# Nanobody design against an archaeal four helix bundle protein

The site on this archaeal four helix bundle protein poses a problem of mixed chemistry. Flexible, positively charged lysines surround small hydrophobic patches, so a binder has to cover nonpolar surface without stranding charges or backbone groups that would otherwise bond to water. The binder here is a 118-residue nanobody. All structures and binding outcomes below are computed predictions, not measurements.

Target sequence: MQDFKKLKVWQESRELVKEIYKITEKFPMNEQYGITSQMRRAVTSISANIAEGCGKATQKEFRRFLVIANGSNKEVENFLIISNDLGYVNGVQLGEISQRYEKIGKMLTSLIKKLR

Starting nanobody: EVQLVESGGGLVQPGGSLRLSCAASDYFFLDYDMGWYRQAPGKGREFVAAIDLFGNTKYADSVKGRFTISRDNSKNTVYLQMNSLRAEDTAVYYCAAADLYDEDRRYWGQGTQVTVSS

Folding the sequences together gives this model.
């Protein structure tokens, strides 16, 4: 079992949560239970699954939760692209946030590969 | 960038033991596979042992059963317990940290001398 706070990938996911909550504050109210809710669920799932994986006794279980976290990271990418298509997020905002979820994706992929 | 400081080297008789330590200067120590390499005079650097964040280990055939790698993630430290030392183990021993997120990124300590001599 590992301290998830000492993993860079968890720290990056923590920052992405903050960014997503901040940017979705200005989304239209009719999205409160739509894309706003879906994005916030997806982004919090990244950090939650990394943390839960660190609580597991085996490398195989840890890896399984990282795979789930990586899936949630892809959902965030999807929702951000759609949010840009709908005009809720401009190209500058998308570009800034994309650096973080792309970094998280690379980090999760590398760690998953190492854990087999 | 992680900095690695080895200690514990010295002169020891054949059949003796030494314990090497390597302190890492990185809060994110878990993000590294840790290892030991060695380099004898006139030879290339060779793999000795490695340990991942879960404690899975790998050893060179020449040291299996005699050397034990371990890590203490709370102290950001990796160890190499060397037992039943032989003259052929004489080398500079280097601590290595391999970044889990970039396979090409590896950091080295400055090394500690181990000499096995009568």
């Amino acid at each position: 079992m590992q301290d998830f706070k000492k993993l860079k990938v968890w720290q990056e996911s923590r920052e992405l949560v903050k960014e997503i909550y901040k940017i979705t504050e200005k989304f239209p109210m009719n999205e409160q239970y739509g894309i706003t809710s879906q994005m916030r669920r997806a982004v919090t799932s990244i950090s939650a699954n990394i943390a839960e994986g660190c609580g597991k006794a085996t490398q195989k279980e840890f890896r399984r939760f990282l795979v789930i976290a990586n899936g949630s990271n892809k959902e965030v990418e999807n929702f951000l692209i759609i949010s840009n298509d709908l005009g809720y997020v401009n190209g500058v905002q998308l570009g800034e946030i994309s650096q973080r979820y792309e970094k998280i994706g690379k980090m999760l992929t590398s760690l998953i590969k190492k854990l087999r | 960038e992680v900095q690695l400081v080895e200690s514990g080297g010295g002169l020891v008789q054949p059949g003796g033991s030494l314990r090497l330590s390597c302190a890492a200067s990185d809060y994110f120590f878990l993000d590294y596979d840790m290892g030991w390499y060695r380099q004898a005079p006139g030879k290339g650097r060779e793999f000795v042992a490695a340990i991942d964040l879960f404690g899975n280990t790998k050893y060179a055939d020449s040291v299996k059963g005699r050397f034990t790698i371990s890590r203490d993630n709370s102290k950001n430290t990796v160890y190499l317990q060397m037992n039943s030392l032989r003259a052929e183990d004489t080398a500079v021993y280097y601590c290595a940290a391999a970044d889990l997120y970039d396979e090409d990124r590896r950091y080295w300590g400055q090394g500690t001398q181990v000499t096995v001599s009568s």

Numbering runs sequentially along each chain, with no antibody scheme. At the start, the nanobody's CDR1 loop lies along the target's N-terminal stretch, from Gln2 to Gln11. CDR2 meets the target's Gln59 and Phe62, and CDR3 reaches its C-terminal helix around Leu111. Each round edits the current lead, initially the starting nanobody, and is compared with it.

Round 1. Phe28→Trp + Leu100→Ile, applied to the nanobody, yields predicted binding about equivalent to the current lead's. In CDR1, tryptophan covers the same target residues as phenylalanine: Lys6, Leu7, Lys8 and Gln11. In CDR3, isoleucine keeps leucine's contacts with the target's Leu111 and Lys114. The binder's Tyr101 gains a hydrogen bond to the target's Val9 backbone, with no evident net benefit. Neither edit is kept.

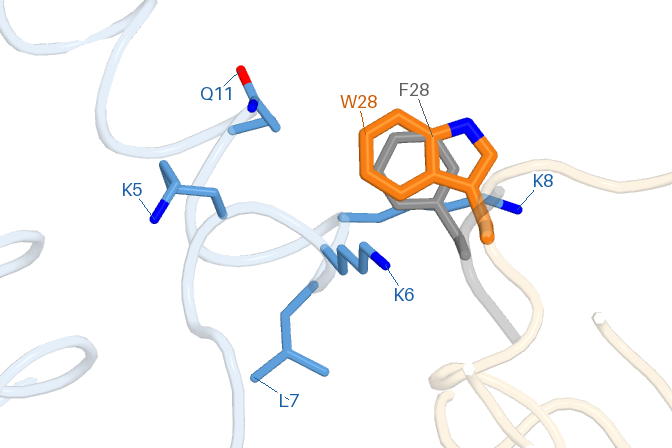
Phe28→Trp beside the target's Lys6, Leu7, Lys8 and Gln11, with the old side chain gray, the new one orange and target residues blue. Each close-up shows one of several predicted models, with close polar atoms joined by dashes; the text counts only contacts that most of the models share.

Round 2. Asp26→Glu + Tyr27→Pro is probably indistinguishable from the current lead in predicted affinity. Either acid at CDR1 position 26 only grazes the target's Lys8, and proline gives up most of tyrosine's contact with the target's Lys6. New hydrogen bonds, from the binder's Tyr32 and Asn76 to the target's Lys8 and Lys6 respectively, may compensate. The lead stays.

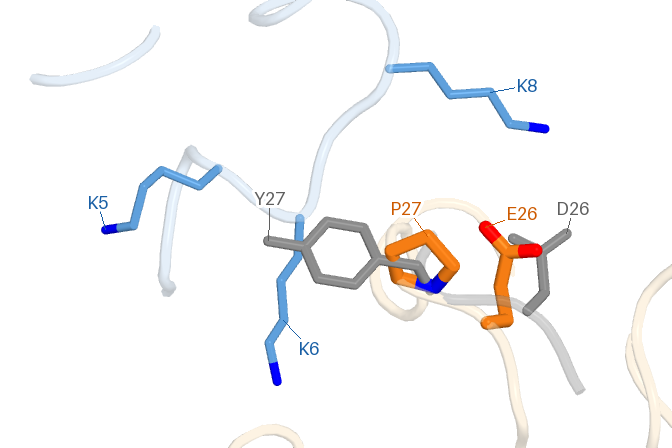
Asp26→Glu + Tyr27→Pro near the target's Lys5, Lys6 and Lys8.

Round 3. With Leu30→Trp, the complex is expected to be less stable. This CDR1 leucine nestles against the target's Gln2, Lys6 and Leu7, whereas tryptophan reaches only Gln2. The binder's neighboring Asp31 also loses contact with the target's Leu7. The broad, rigid ring appears too bulky for the spot, and Leu30 remains.

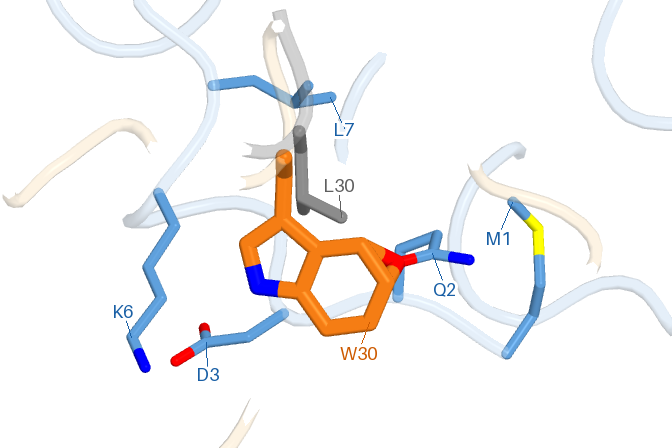
Leu30→Trp with the target's Gln2, Lys6 and Leu7.

Round 4. Predicted affinity following Asp31→Ser turns out much lower. The CDR1 aspartate rests against the target's Leu7 and Lys8 and hydrogen-bonds to the Lys8 backbone. The serine variant cannot be placed reliably, so its contacts are unknown. Serine may be too short to reach that backbone, and the edit is dropped.

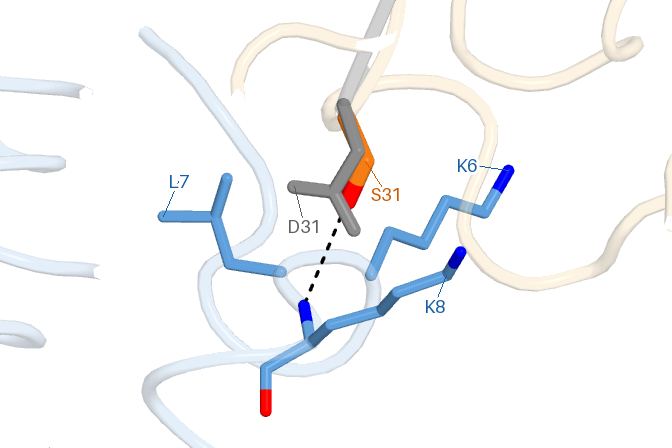
Asp31→Ser by the target's Lys6, Leu7 and Lys8.

Round 5. Leu30→Tyr + Asn56→Leu yields a binder predicted to grip the target less firmly. Tyrosine touches the target's Asp3 and Lys6 but abandons Gln2 and Leu7. In CDR2, leucine cannot replace asparagine's hydrogen bond to the target's Gln59, and the backbone of the binder's Leu53 loses its bond to the target's Gln2. Either edit could be responsible, though tyrosine's retreat from Leu7 echoes round 3. Both are discarded.

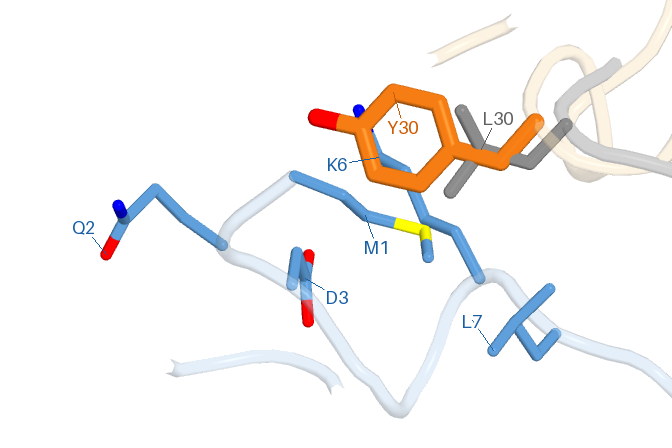
Leu30→Tyr among the target's Gln2, Asp3, Lys6 and Leu7.

Round 6. For Phe28→Leu, the computed call is worse. Leucine still meets the target's Lys6 and Lys8 but no longer reaches Leu7 or Gln11, and the binder's Tyr27 comes away from the target's Lys6. A broad aromatic face probably covers this stretch better, which fits the tolerance of tryptophan in round 1. The lead keeps Phe28.

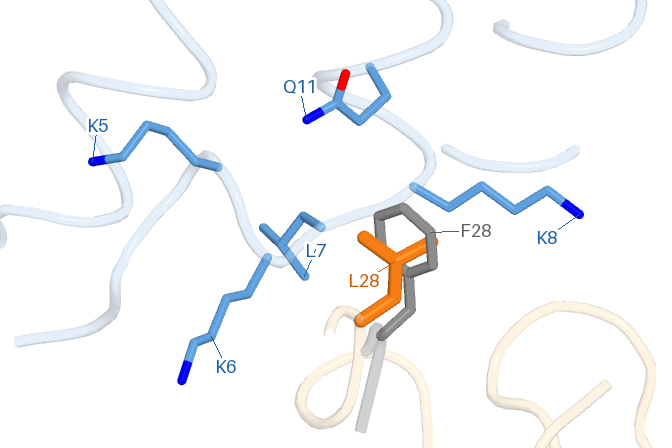
Phe28→Leu against the target's Lys6, Leu7, Lys8 and Gln11.

Round 7. Tyr32→Arg yields a far looser binder in the prediction. The CDR1 tyrosine only brushes the target's Lys8, and the variant has no dependable modelled arrangement, so contacts do not explain the loss. Arginine may be repelled by the lysine, or the tyrosine may support the loop's shape. Tyr32 stays.

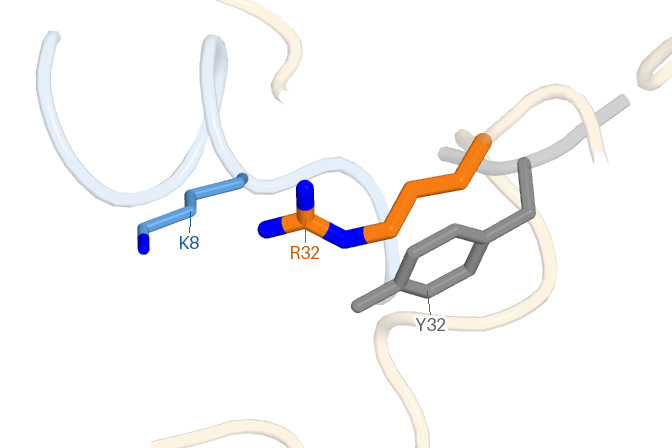
Tyr32→Arg near the target's Lys8.

Round 8. Phe54→Ala + Leu100→Gln is probably looser than the current lead, as modelled. The CDR2 phenylalanine spans the target's Thr58, Gln59, Phe62 and Leu115, while alanine retains only Gln59. Gln100 bonds through its backbone to the target's Ser110 but leaves Leu111. The binder's Asp99 gains a salt bridge to the target's Lys8, apparently too little to offset the hydrophobic contact lost in both loops. The pair is set aside.

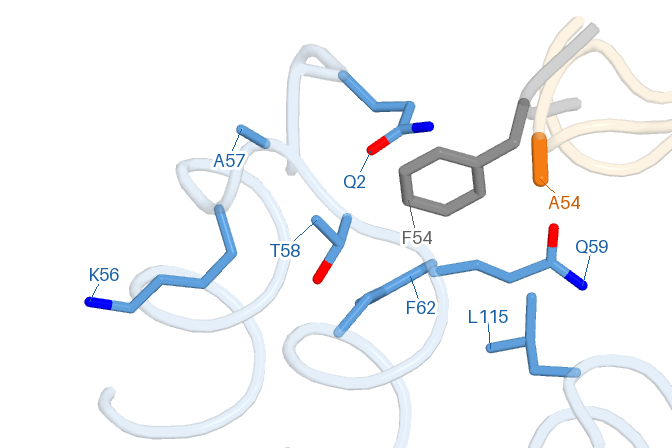
Phe54→Ala facing the target's Thr58, Gln59, Phe62 and Leu115.

Round 9. If the binder acquires Phe28→Trp + Asp31→Asn, the complex is predicted to be more stable. Tryptophan covers the target's Lys6, Lys8 and Gln11, though not Leu7. Asn31 keeps aspartate's contacts and adds a hydrogen bond to the target's Lys6 backbone, plausibly because an amide can donate as well as accept. The binder's Leu100 also gains a backbone bond to the target's Ser110. Neither edit is tested alone, so the credit cannot be divided. Both enter the current lead.

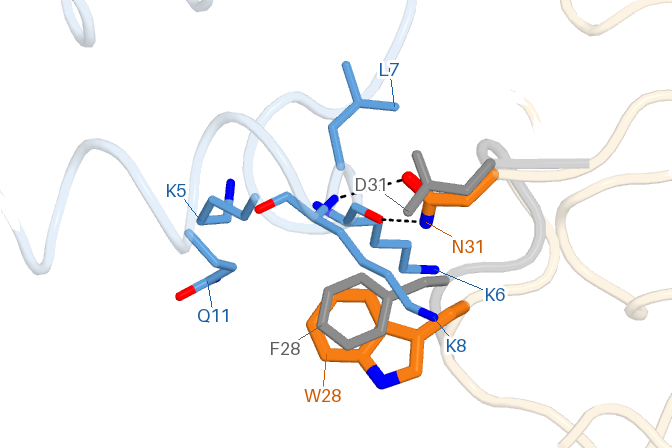
Phe28→Trp + Asp31→Asn along the target's Lys6, Leu7, Lys8 and Gln11.

Round 10. Computed affinity after Leu100→Lys + Tyr101→Asn is much lower. In the current lead, Leu100 lies against the target's Leu111 and Lys114, and Tyr101 against its Lys8, Val9, Met107 and Leu111. No trustworthy complex emerges for the variant. Likely causes are the loss of nonpolar cover and a new positive charge beside the target's Lys114. The lead is unchanged.

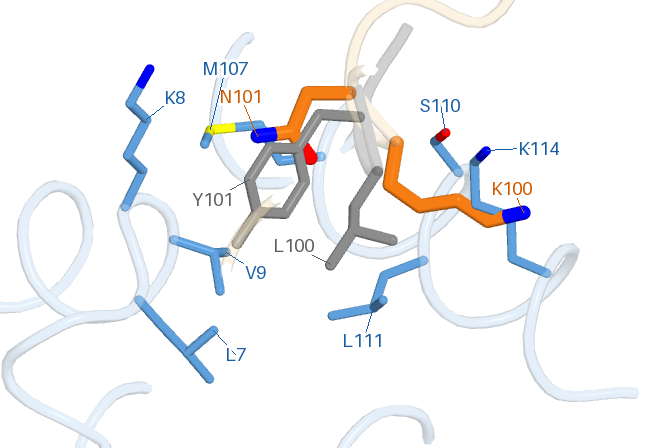
Leu100→Lys + Tyr101→Asn laid onto the current lead's pose, with the target's Val9, Met107, Leu111 and Lys114.

Round 11. Leu100→Gln + Tyr101→Lys gives a binder expected to hold the target far less firmly. Its placement is again uncertain. The charge now sits at the other CDR3 position, but both rounds put polar side chains where the lead covers the target's Val9, Met107 and Leu111. That shared change is the simplest explanation, and neither edit is retained.

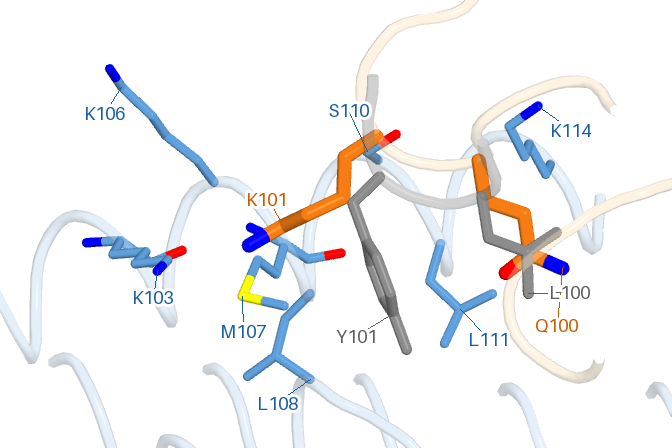
Leu100→Gln + Tyr101→Lys overlaid on the current lead's pose, by the target's Met107, Ser110, Leu111 and Lys114.

Round 12. Asp33→Leu + Tyr101→Trp is forecast to be much worse. The variant has no reliable fit to inspect. Leucine removes a CDR1 charge that forms a salt bridge with the target's Lys114 in the starting design, although it only skims that lysine in the current lead. Tryptophan may also crowd the space between the target's Val9 and Met107. The effects cannot be separated, and both edits are dropped.

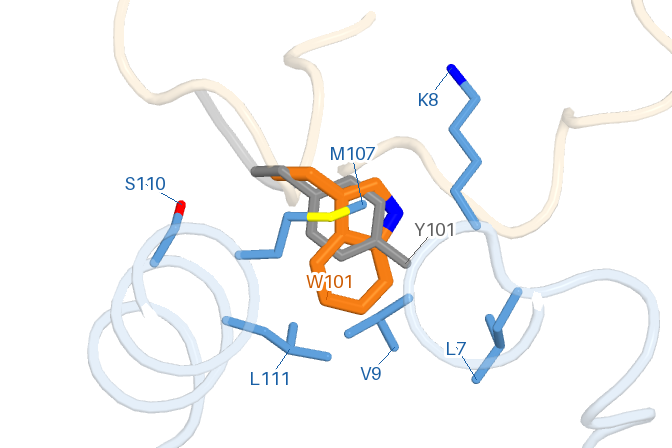
Tyr101→Trp amid the target's Lys8, Val9, Met107 and Leu111.

Round 13. Tyr101→Phe, applied to the current lead, yields a looser predicted binder. The ring still touches the target's Val9, Met107 and Leu111, but the Lys8 contact and the backbone bond to Ser110 disappear. The binder's Leu100 also leaves the target's Lys114. Only a hydroxyl is removed, which suggests that this group helps seat CDR3. Tyr101 remains.

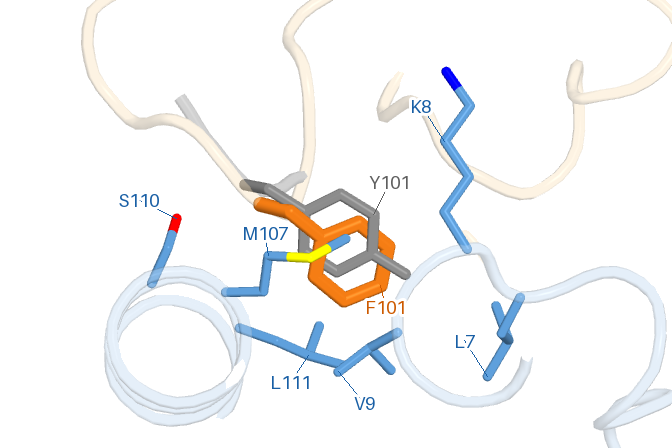
Tyr101→Phe with the target's Lys8, Val9, Met107, Ser110 and Leu111.

Round 14. Tyr27→Ser + Asn31→Ser probably binds far more loosely, by the computed comparison. The edits remove a ring that leans on the target's Lys6 and an amide that bonds to its Lys6 and Lys8 backbone. The resulting complex is too uncertain to read. Ser31 is the likelier cause, since it is damaging alone in round 4 and round 2 tolerates losing Tyr27. The lead stands.

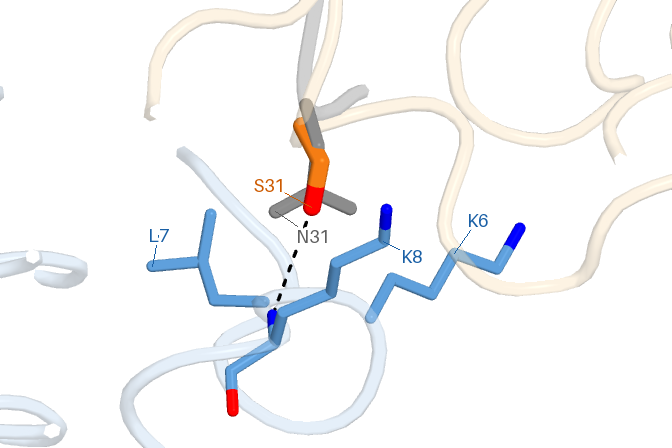
Asn31→Ser next to the target's Lys6, Leu7 and Lys8.

Round 15. With Asp33→Trp + Asn56→Asp, the modelled complex is much less stable. Trp33 settles against the target's Lys114, which the binder's Leu100 no longer touches, while Asp56 preserves the hydrogen bond to the target's Gln59. These modest shifts do not explain so large a drop. As in round 12, Asp33 is replaced, hinting that its charge matters. Neither edit is kept.

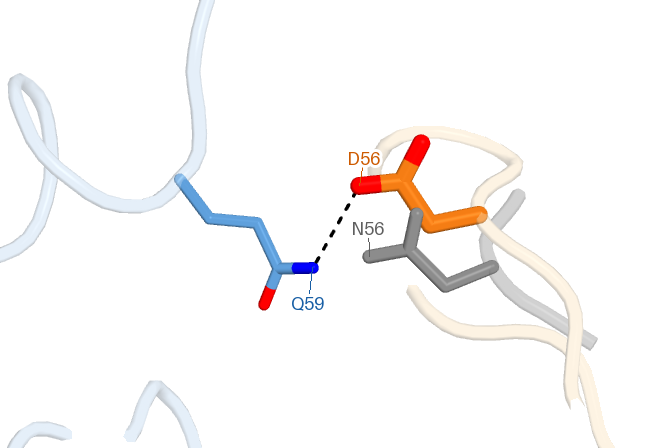
Asn56→Asp beside the target's Gln59.

Round 16. Affinity following Leu100→Ile is predicted to be higher. Isoleucine keeps the contacts with the target's Leu111 and Lys114 but loses the backbone bond to Ser110. Next door, the binder's Tyr101 gains hydrogen bonds to the target's Lys8 and Val9 backbone. Branching closer to the main chain may position that tyrosine better. The same edit brings no net gain alongside Trp28 in round 1, so context seems to matter. Ile100 joins the lead.

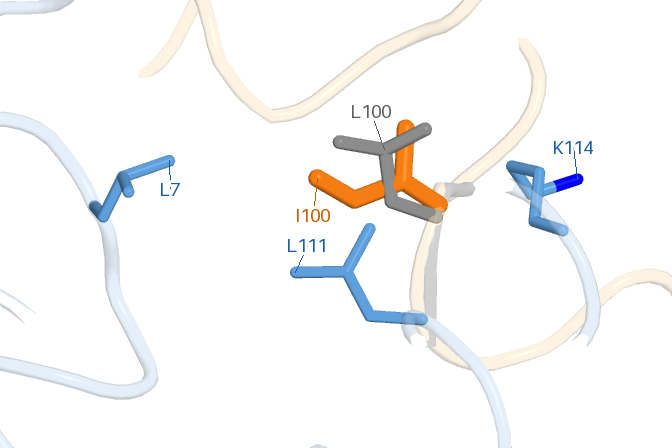
Leu100→Ile near the target's Leu7, Leu111 and Lys114.

Round 17. Phe54→Thr yields a binder predicted to grip about as firmly as the current lead. Threonine loses the target's Leu115 but still touches Phe62, and both it and the binder's Asp52 form hydrogen bonds to the target's Gln59. Polar bonding appears to make up for the smaller nonpolar surface. The edit is not carried forward.

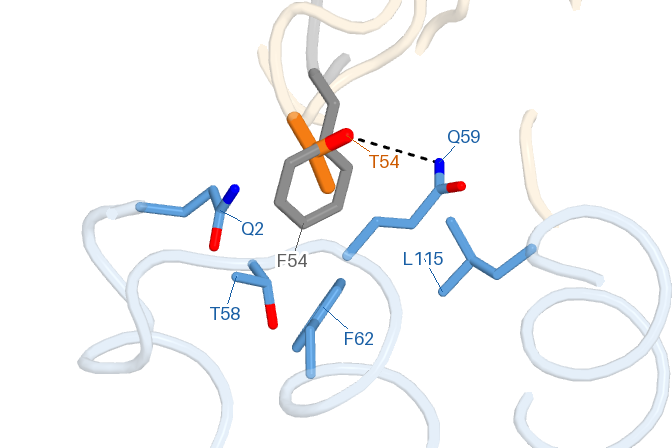
Phe54→Thr with the target's Gln59, Phe62 and Leu115.

Round 18. On Asp52→Asn + Phe54→Leu, the predicted verdict is better. In CDR2, Asn52 hydrogen-bonds to the target's Gln59, which aspartate hardly reaches. Leu54 keeps the target's Gln59 and Phe62 and trades Leu115 for Gln2. The binder's Tyr27 and Ile100 lose contact with the target's Lys6 and Lys114, respectively. Combining a hydrogen bond with nonpolar contact may explain the gain, though neither edit is isolated. Both are kept.

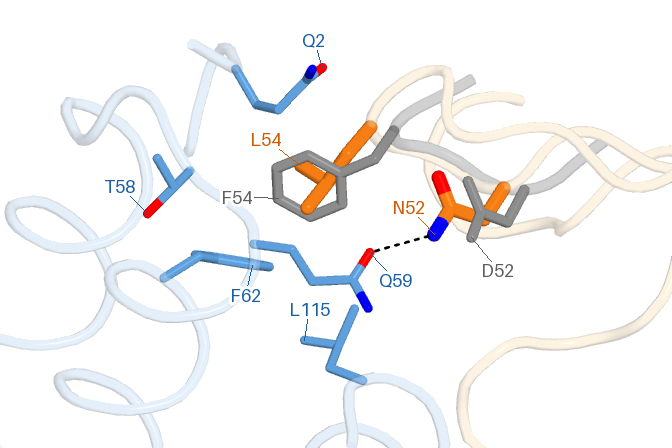
Asp52→Asn + Phe54→Leu around the target's Gln2, Gln59, Phe62 and Leu115.

The best design overall carries Phe28→Trp + Asp31→Asn + Asp52→Asn + Phe54→Leu + Leu100→Ile. It is predicted to bind far better than the starting nanobody, and its interface is modelled with confidence.

Final nanobody: EVQLVESGGGLVQPGGSLRLSCAASDYWFLNYDMGWYRQAPGKGREFVAAINLLGNTKYADSVKGRFTISRDNSKNTVYLQMNSLRAEDTAVYYCAAADIYDEDRRYWGQGTQVTVSS

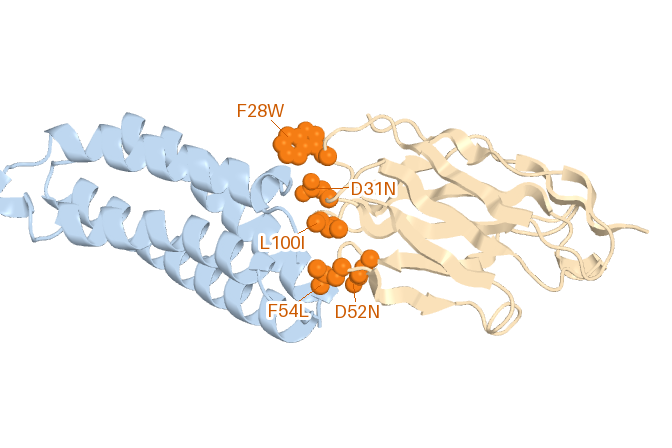
The whole final complex, with the target pale blue, the binder pale orange and side chains that differ from the start as orange spheres.

Against this target, the predictions favor hydrogen bonds to its N-terminal backbone, flanked by well-fitted nonpolar side chains. In the binder's CDR1, that means an aromatic ring at 28, leucine at 30, and asparagine at 31 to bond with the target's Lys6 and Lys8 backbone. Tyr32 is worth retaining, as is Asp33, which forms a salt bridge with the target's Lys114 in the final model.

In CDR2, the favored arrangement has asparagines at 52 and 56 bonding to the target's Gln59, and a side chain at 54 that reaches its Phe62 but need not be aromatic. In CDR3, it has isoleucine at 100 against the target's Leu111, and tyrosine at 101 covering the target's Val9 and Met107 while bonding to the nearby backbone.

The predictions argue against bulky rings at binder position 30, leucine at 28, serine at 31, polar replacements for the pair at 100 and 101, and removal of the Tyr101 hydroxyl. Every variant that adds a positive side chain to this lysine-rich interface is also predicted to bind far worse, although charge is never the only thing changed.